# Side-chain replacements in a minibinder against response regulator Rcp1

The target was response regulator Rcp1 from Chloroflexota, or possibly one domain of it.

Target sequence: MVTGKWRILVVEDDSDGQEVMATLLGHLNIATDIASDASEAEQFLSQSGDAYSAAIIDLALPDKDGWQVLAGILANPQTASLPCIAVTAFHTSKLREDAILAGFKAYFPKPIDGTRFLRELESIL

Starting binder sequence: MKKLSRRERRRARRIRKLSDVARMLARYSKETGSLDDAKEFLEQLKDPEDKEAFLKYFEKFLNQ

Predicted starting complex, target first:
Amino acid sequence: MVTGKWRILVVEDDSDGQEVMATLLGHLNIATDIASDASEAEQFLSQSGDAYSAAIIDLALPDKDGWQVLAGILANPQTASLPCIAVTAFHTSKLREDAILAGFKAYFPKPIDGTRFLRELESIL
Amino acid sequence: MKKLSRRERRRARRIRKLSDVARMLARYSKETGSLDDAKEFLEQLKDPEDKEAFLKYFEKFLNQ
Repeated sequence: MVTGKWRILVVEDDSDGQEVMATLLGHLNIATDIASDASEAEQFLSQSGDAYSAAIIDLALPDKDGWQVLAGILANPQTASLPCIAVTAFHTSKLREDAILAGFKAYFPKPIDGTRFLRELESIL
Repeated sequence: MKKLSRRERRRARRIRKLSDVARMLARYSKETGSLDDAKEFLEQLKDPEDKEAFLKYFEKFLNQ
């Protein structure tokens, strides 16, 4: 059986953040689609939502926020089981708790600890 | 229009990111009924220009 064909949607508007994610996911040979805002993420999900193994979502996006992206994923039965991971450059103690309560499986403040991130991602996939 | 330098491009990206955070924290503050997280974030910013940009966008989005 051939395994390791994971596909992840990355929702991130900053080009440096996109490159960090592409590099980290490349270590695990994970195929990556990059959405630069919530509207583009919604397009990817409507076209191929069942193909994704996880979504990595920046909480601060230009058109909506990552909370709204998550809510849309959870409200759609086609994507409701998709594990979602929050990333943010702007951490407060309350934001992490609320992200987990909202349904994110994990939460990572930037700068991302690559070793910890990959370890937790593998546990989620 | 003149081509932006590397330093100017980094600043523009930073300001856009502050706008994104301001949008998120404004909606979050309205839903929670509290400005505490926005105040905590503002205190983390060290550059006065970043503080000014954040506050401008935060008040804009708070009033939407």

All structures and changes in binding were predicted computationally, and none was confirmed by measurement.

## Lys17Gly + Arg23Lys

In the starting binder, the first template, Lys17 on helix 1 formed salt bridges with target Asp13 and Asp58, and Arg23 hydrogen-bonded to the backbone of target Pro62. Adding Lys17Gly + Arg23Lys was predicted to make binding much weaker. The variant could not be placed reliably. Lost salt bridges and glycine's poor helix propensity were plausible causes, although neither replacement was tested alone.

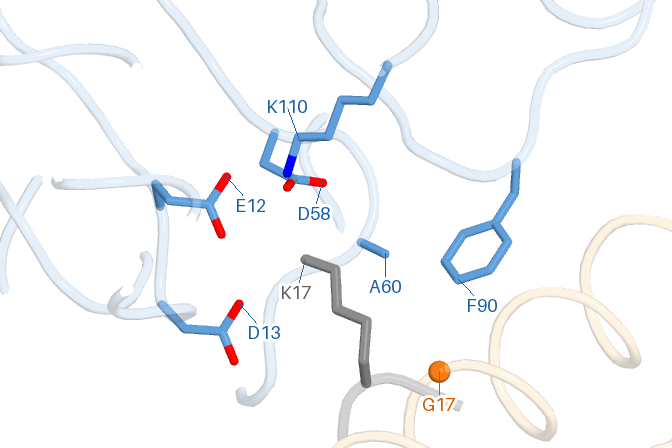
Lys17Gly (old side chain gray, new orange) with target Asp13, Asp58 and Ala60 (blue). Dashes in these pictures mark polar contacts in a single prediction; some don't hold up in repeat predictions, and the text doesn't count them.

## Arg13Lys

Arg13, on helix 1, formed a salt bridge with target Asp14. The modelled interaction between the target and the Arg13Lys variant was essentially unaffected, and the template was kept. Lysine paired with target Asp14 and Asp16, suggesting that either cation suited these acids.

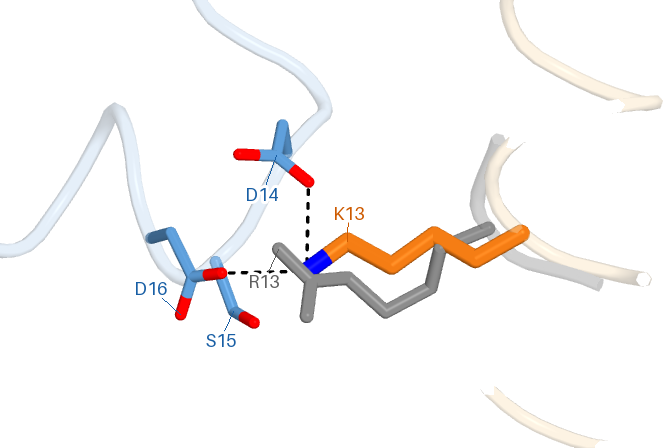
Arg13Lys beside target Asp14, Ser15 and Asp16.

## Val21His

Val21, on helix 1, rested against target Phe90. Introducing Val21His gave much tighter predicted binding, and this variant became the template. Histidine lay against target Ala60, as binder Met24 now did, while binder Glu40 moved from target Thr92 to Phe90. The larger, polar ring may have fitted better between these target loops.

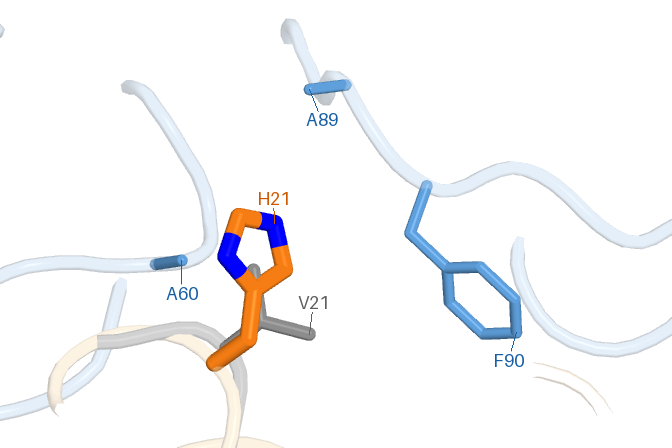
Val21His with target Ala60, Ala89 and Phe90.

## Tyr28Gln

Tyr28, on helix 1, contacted target Trp67 and Leu95 and hydrogen-bonded to target Asp98. Adding Tyr28Gln was expected to weaken binding greatly. No reliable complex emerged. Glutamine can donate a hydrogen bond, but probably lacked the reach and aromatic surface that this partly hydrophobic patch favored.

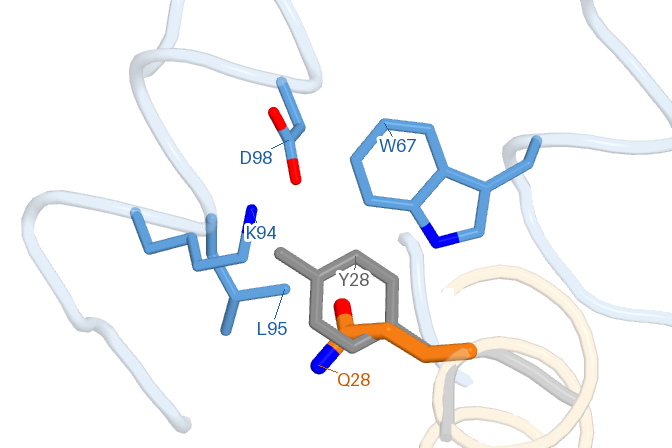
Tyr28Gln, overlaid on the template's pose, with target Trp67, Leu95 and Asp98.

## Asp20Gln

Asp20, on helix 1, lay against target Ala60, Leu61 and Pro62, near the like charge of target Asp13. The computed interaction with the Asp20Gln variant suffered. Glutamine kept the packing and added hydrogen bonds to target Asp13 and the Ala60 backbone, while binder Asp37 lost contact with target Phe90. The local contacts did not explain the decline.

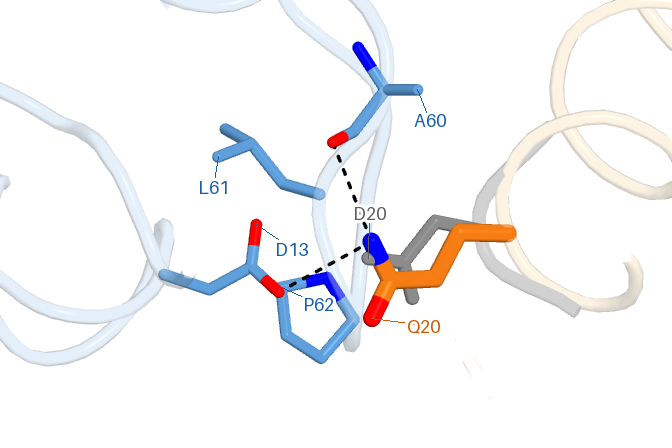
Asp20Gln with target Asp13, Ala60, Leu61 and Pro62.

## Asp20Gly + Glu40Gln

Binder Asp20 covered the target's Ala60–Pro62 loop, and Glu40, on helix 2, touched target Phe90. Introducing Asp20Gly + Glu40Gln gave looser predicted binding. Gln40 kept its contact, whereas Gly20 only grazed the loop. Reduced packing at position 20 was a possible cause, but the two effects were not separated.

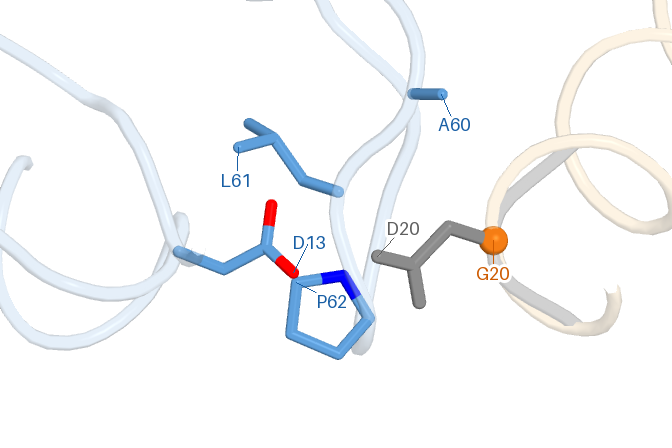
Asp20Gly beside target Asp13 and Ala60–Pro62.

## His21Val + Met24Tyr

On helix 1, His21 and Met24 both touched target Ala60, and Met24 also met target Asp65. Adding His21Val + Met24Tyr was predicted to make binding far weaker. The binder's placement became uncertain. Reversing the earlier gain at position 21 probably contributed, leaving tyrosine's own effect unresolved.

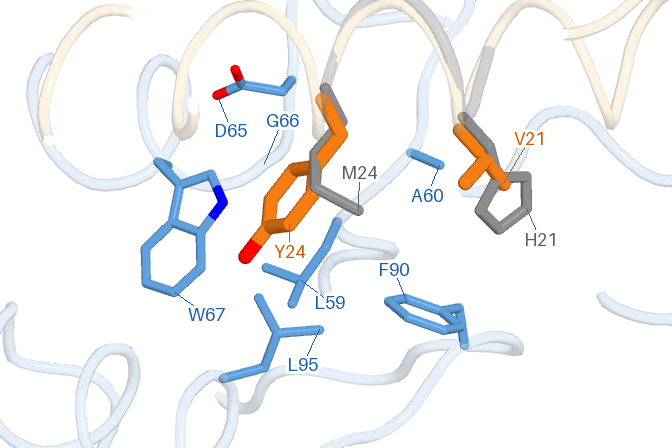
His21Val + Met24Tyr, overlaid on the template's pose, with target Ala60, Asp65, Trp67 and Phe90.

## Arg13Tyr + His21Asp

In this template, Arg13 paired with target Asp14 and Asp16, and His21 touched target Ala60. The modelled interaction with the Arg13Tyr + His21Asp variant suffered severely. No dependable binding geometry was found. Removing a cation while adding an acid may have been unfavorable opposite the target's acidic loops.

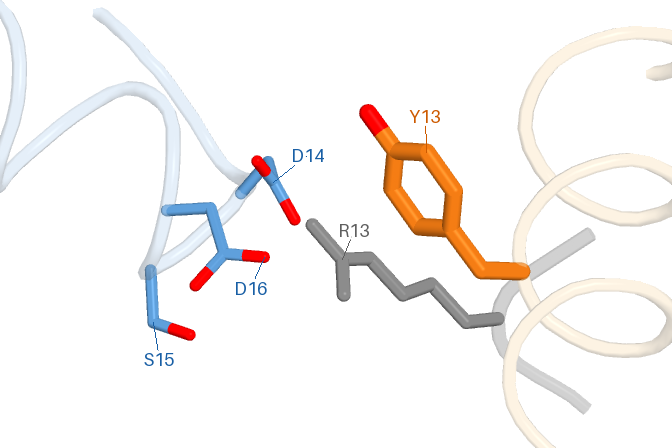
Arg13Tyr with target Asp14, Ser15 and Asp16.

## Phe41Trp

Phe41, on helix 2, sat against target Phe90. Introducing Phe41Trp gave much looser predicted binding. Tryptophan still met Phe90, but binder Arg23 lost contact with target Asp63 and Lys64, and binder Met24 with target Ala60. The bulkier ring may have disturbed the seating of helix 1, despite new contacts from helix 2.

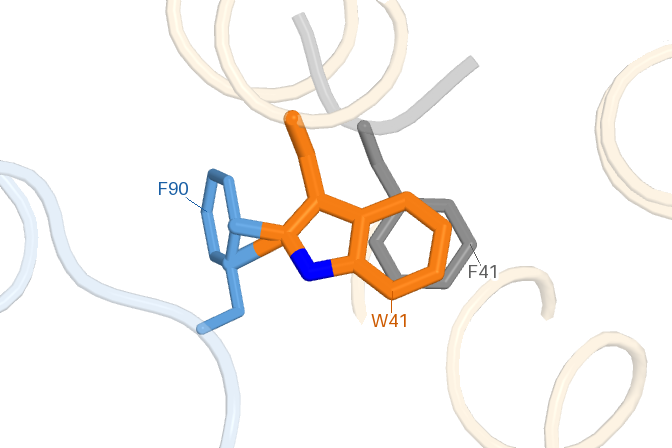
Phe41Trp beside target Phe90.

## Leu62Phe

Binder Leu62, on helix 3, made no persistent target contact. Adding Leu62Phe was expected to make little difference to binding, and it was not retained. Phenylalanine likewise found no partner, consistent with a position outside the interface.

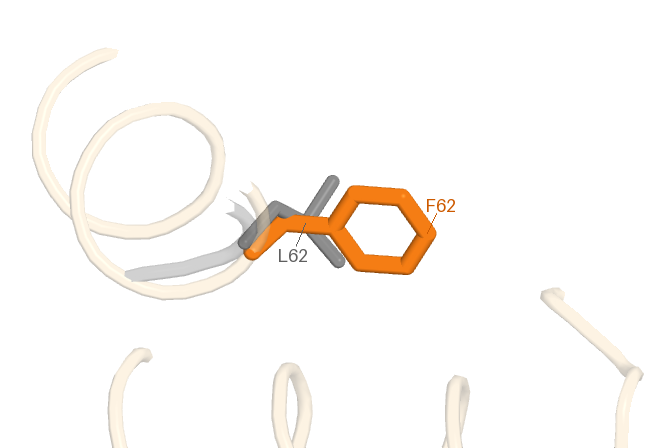
Leu62Phe, with no target residue near enough to draw.

## Arg23Met

Arg23, on helix 1, hydrogen-bonded to the target's Pro62 backbone and lay along its Asp63 and Lys64. The computed interaction with the Arg23Met variant suffered greatly. Methionine preserved the packing but not the hydrogen bond, suggesting that arginine's donor groups or charge mattered here.

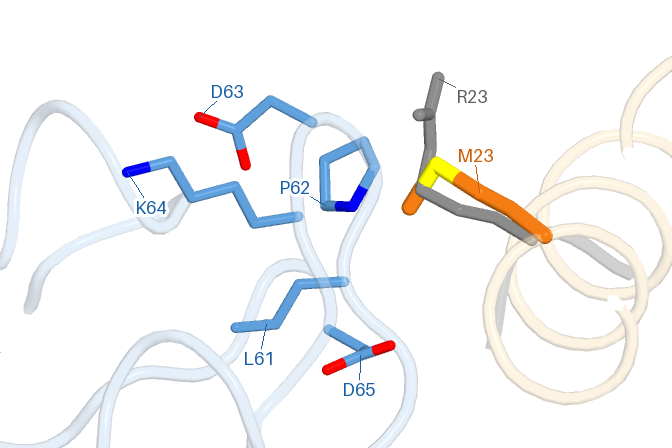
Arg23Met along target Leu61–Asp65.

## Arg13Lys + Phe41Gln

Binder Arg13 paired with target Asp14 and Asp16, while binder Phe41 contacted target Phe90. Introducing Arg13Lys + Phe41Gln gave tighter predicted binding, and both replacements joined His21 in the template. Lys13 kept both salt bridges, and Gln41 touched target Phe90 and Thr92. The binder shifted: its Arg14 reached target Phe90, and its Lys17 exchanged target Asp14 for Asp13 and Asp58. The earlier neutrality of Arg13Lys hinted that the slimmer Gln41 allowed this adjustment, but Phe41Gln was never tested alone.

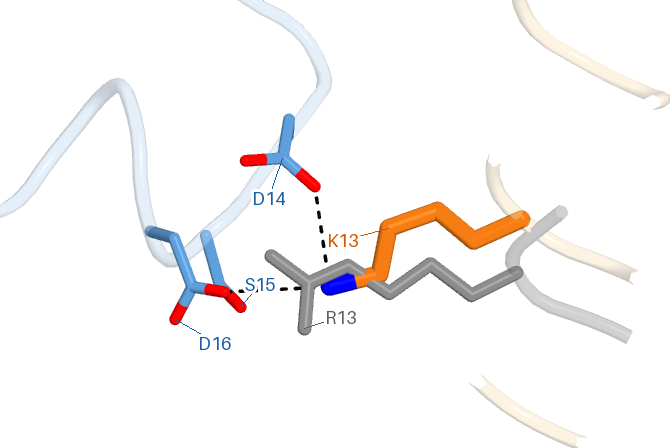
Arg13Lys with target Asp14, Ser15 and Asp16.

## Asp36Glu

Asp36, on helix 2, only brushed target Lys94. Adding Asp36Glu was predicted to leave binding about the same, and the template stood. The longer acid remained just as marginal a contact, probably because it lay at the interface's rim.

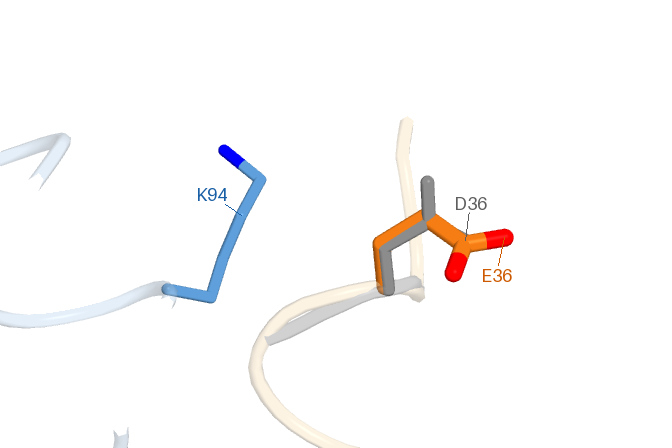
Asp36Glu near target Lys94.

## Asp37Gly + Lys46Thr

Asp37, on helix 2, formed a salt bridge with target Lys94 near target Asp98, whereas Lys46, in a binder loop, had no lasting target contact. The modelled interaction with the Asp37Gly + Lys46Thr variant was largely unaffected, and neither replacement was kept. Gly37 scarcely reached Lys94, and Thr46 stayed unengaged. Relief of repulsion from Asp98, or a new salt bridge between binder Lys17 and target Glu12, may have offset the lost pairing.

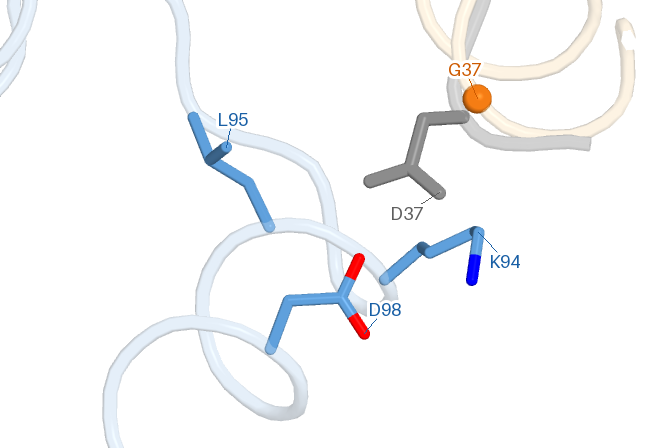
Asp37Gly with target Lys94, Leu95 and Asp98.

## Met1Leu + Asp20Asn

The binder's terminal Met1 had no stable target contact, and its Asp20 touched target Ala60 and Leu61 near Asp13. Introducing Met1Leu + Asp20Asn gave looser predicted binding. Leu1 stayed free and Asn20 kept the packing, but binder Lys17 left target Asp13, Asp58 and the Ala60 backbone for Asp14. Asp20's charge may have helped orient Lys17, although Asp20Asn was not tested separately.

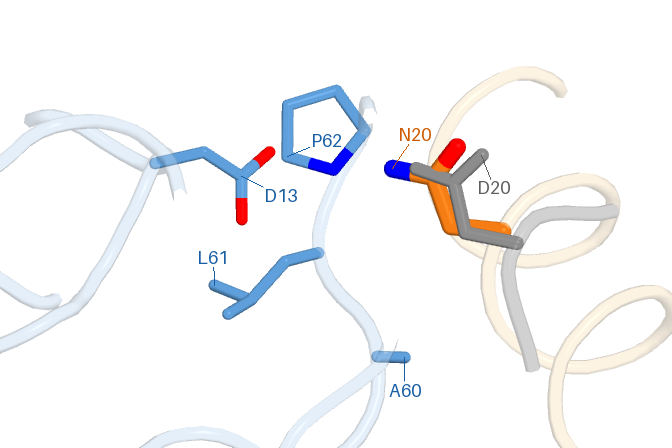
Asp20Asn with target Asp13, Ala60, Leu61 and Pro62.

## Gln44Glu

Gln44, on helix 2, rested on target Thr92. Adding Gln44Glu was expected to leave binding much as it was, and the template was kept. Glutamate made the same contact, which suggested little preference between amide and acid there.

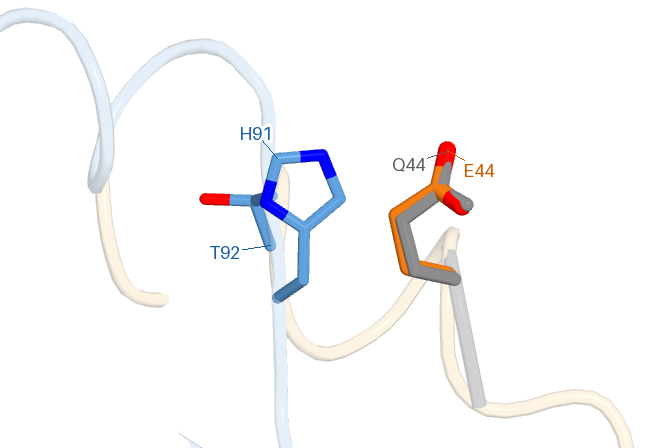
Gln44Glu beside target His91 and Thr92.

## Arg13Lys + Val21His + Phe41Gln

The best design carried these three replacements and was predicted to bind far better than the starting binder, with a confidently modelled interface.

Final binder sequence: MKKLSRRERRRAKRIRKLSDHARMLARYSKETGSLDDAKEQLEQLKDPEDKEAFLKYFEKFLNQ

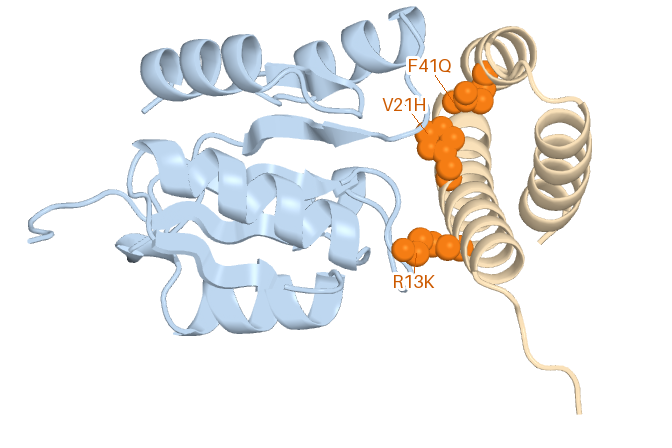
The final complex, with the target pale blue, the binder pale orange and the side chains from Arg13Lys + Val21His + Phe41Gln as orange spheres.

The predictions favored a helix 1 that offered cations to the target's acidic loops: lysine or arginine at position 13 for target Asp14 and Asp16, Lys17 for target Asp13 and Asp58, and Arg23 for the backbone around target Pro62. Binder Arg27 paired with target Asp65 but was never varied. Also favored were His21, which finally lay against target Phe90, and the aromatic, hydrogen-bonding Tyr28 at target Trp67 and Asp98, with binder Met24 packed nearby. Every variant lacking binder Asp20 fared worse, despite that residue's acidic neighbor on the target.

On helix 2, the predictions favored glutamine at position 41, in combination with Lys13, and tolerated the replacements tried at 36, 37 and 44. They argued against tryptophan at 41, glutamine at 28, a return to valine at 21, and removing positive charge from the target-facing side of helix 1.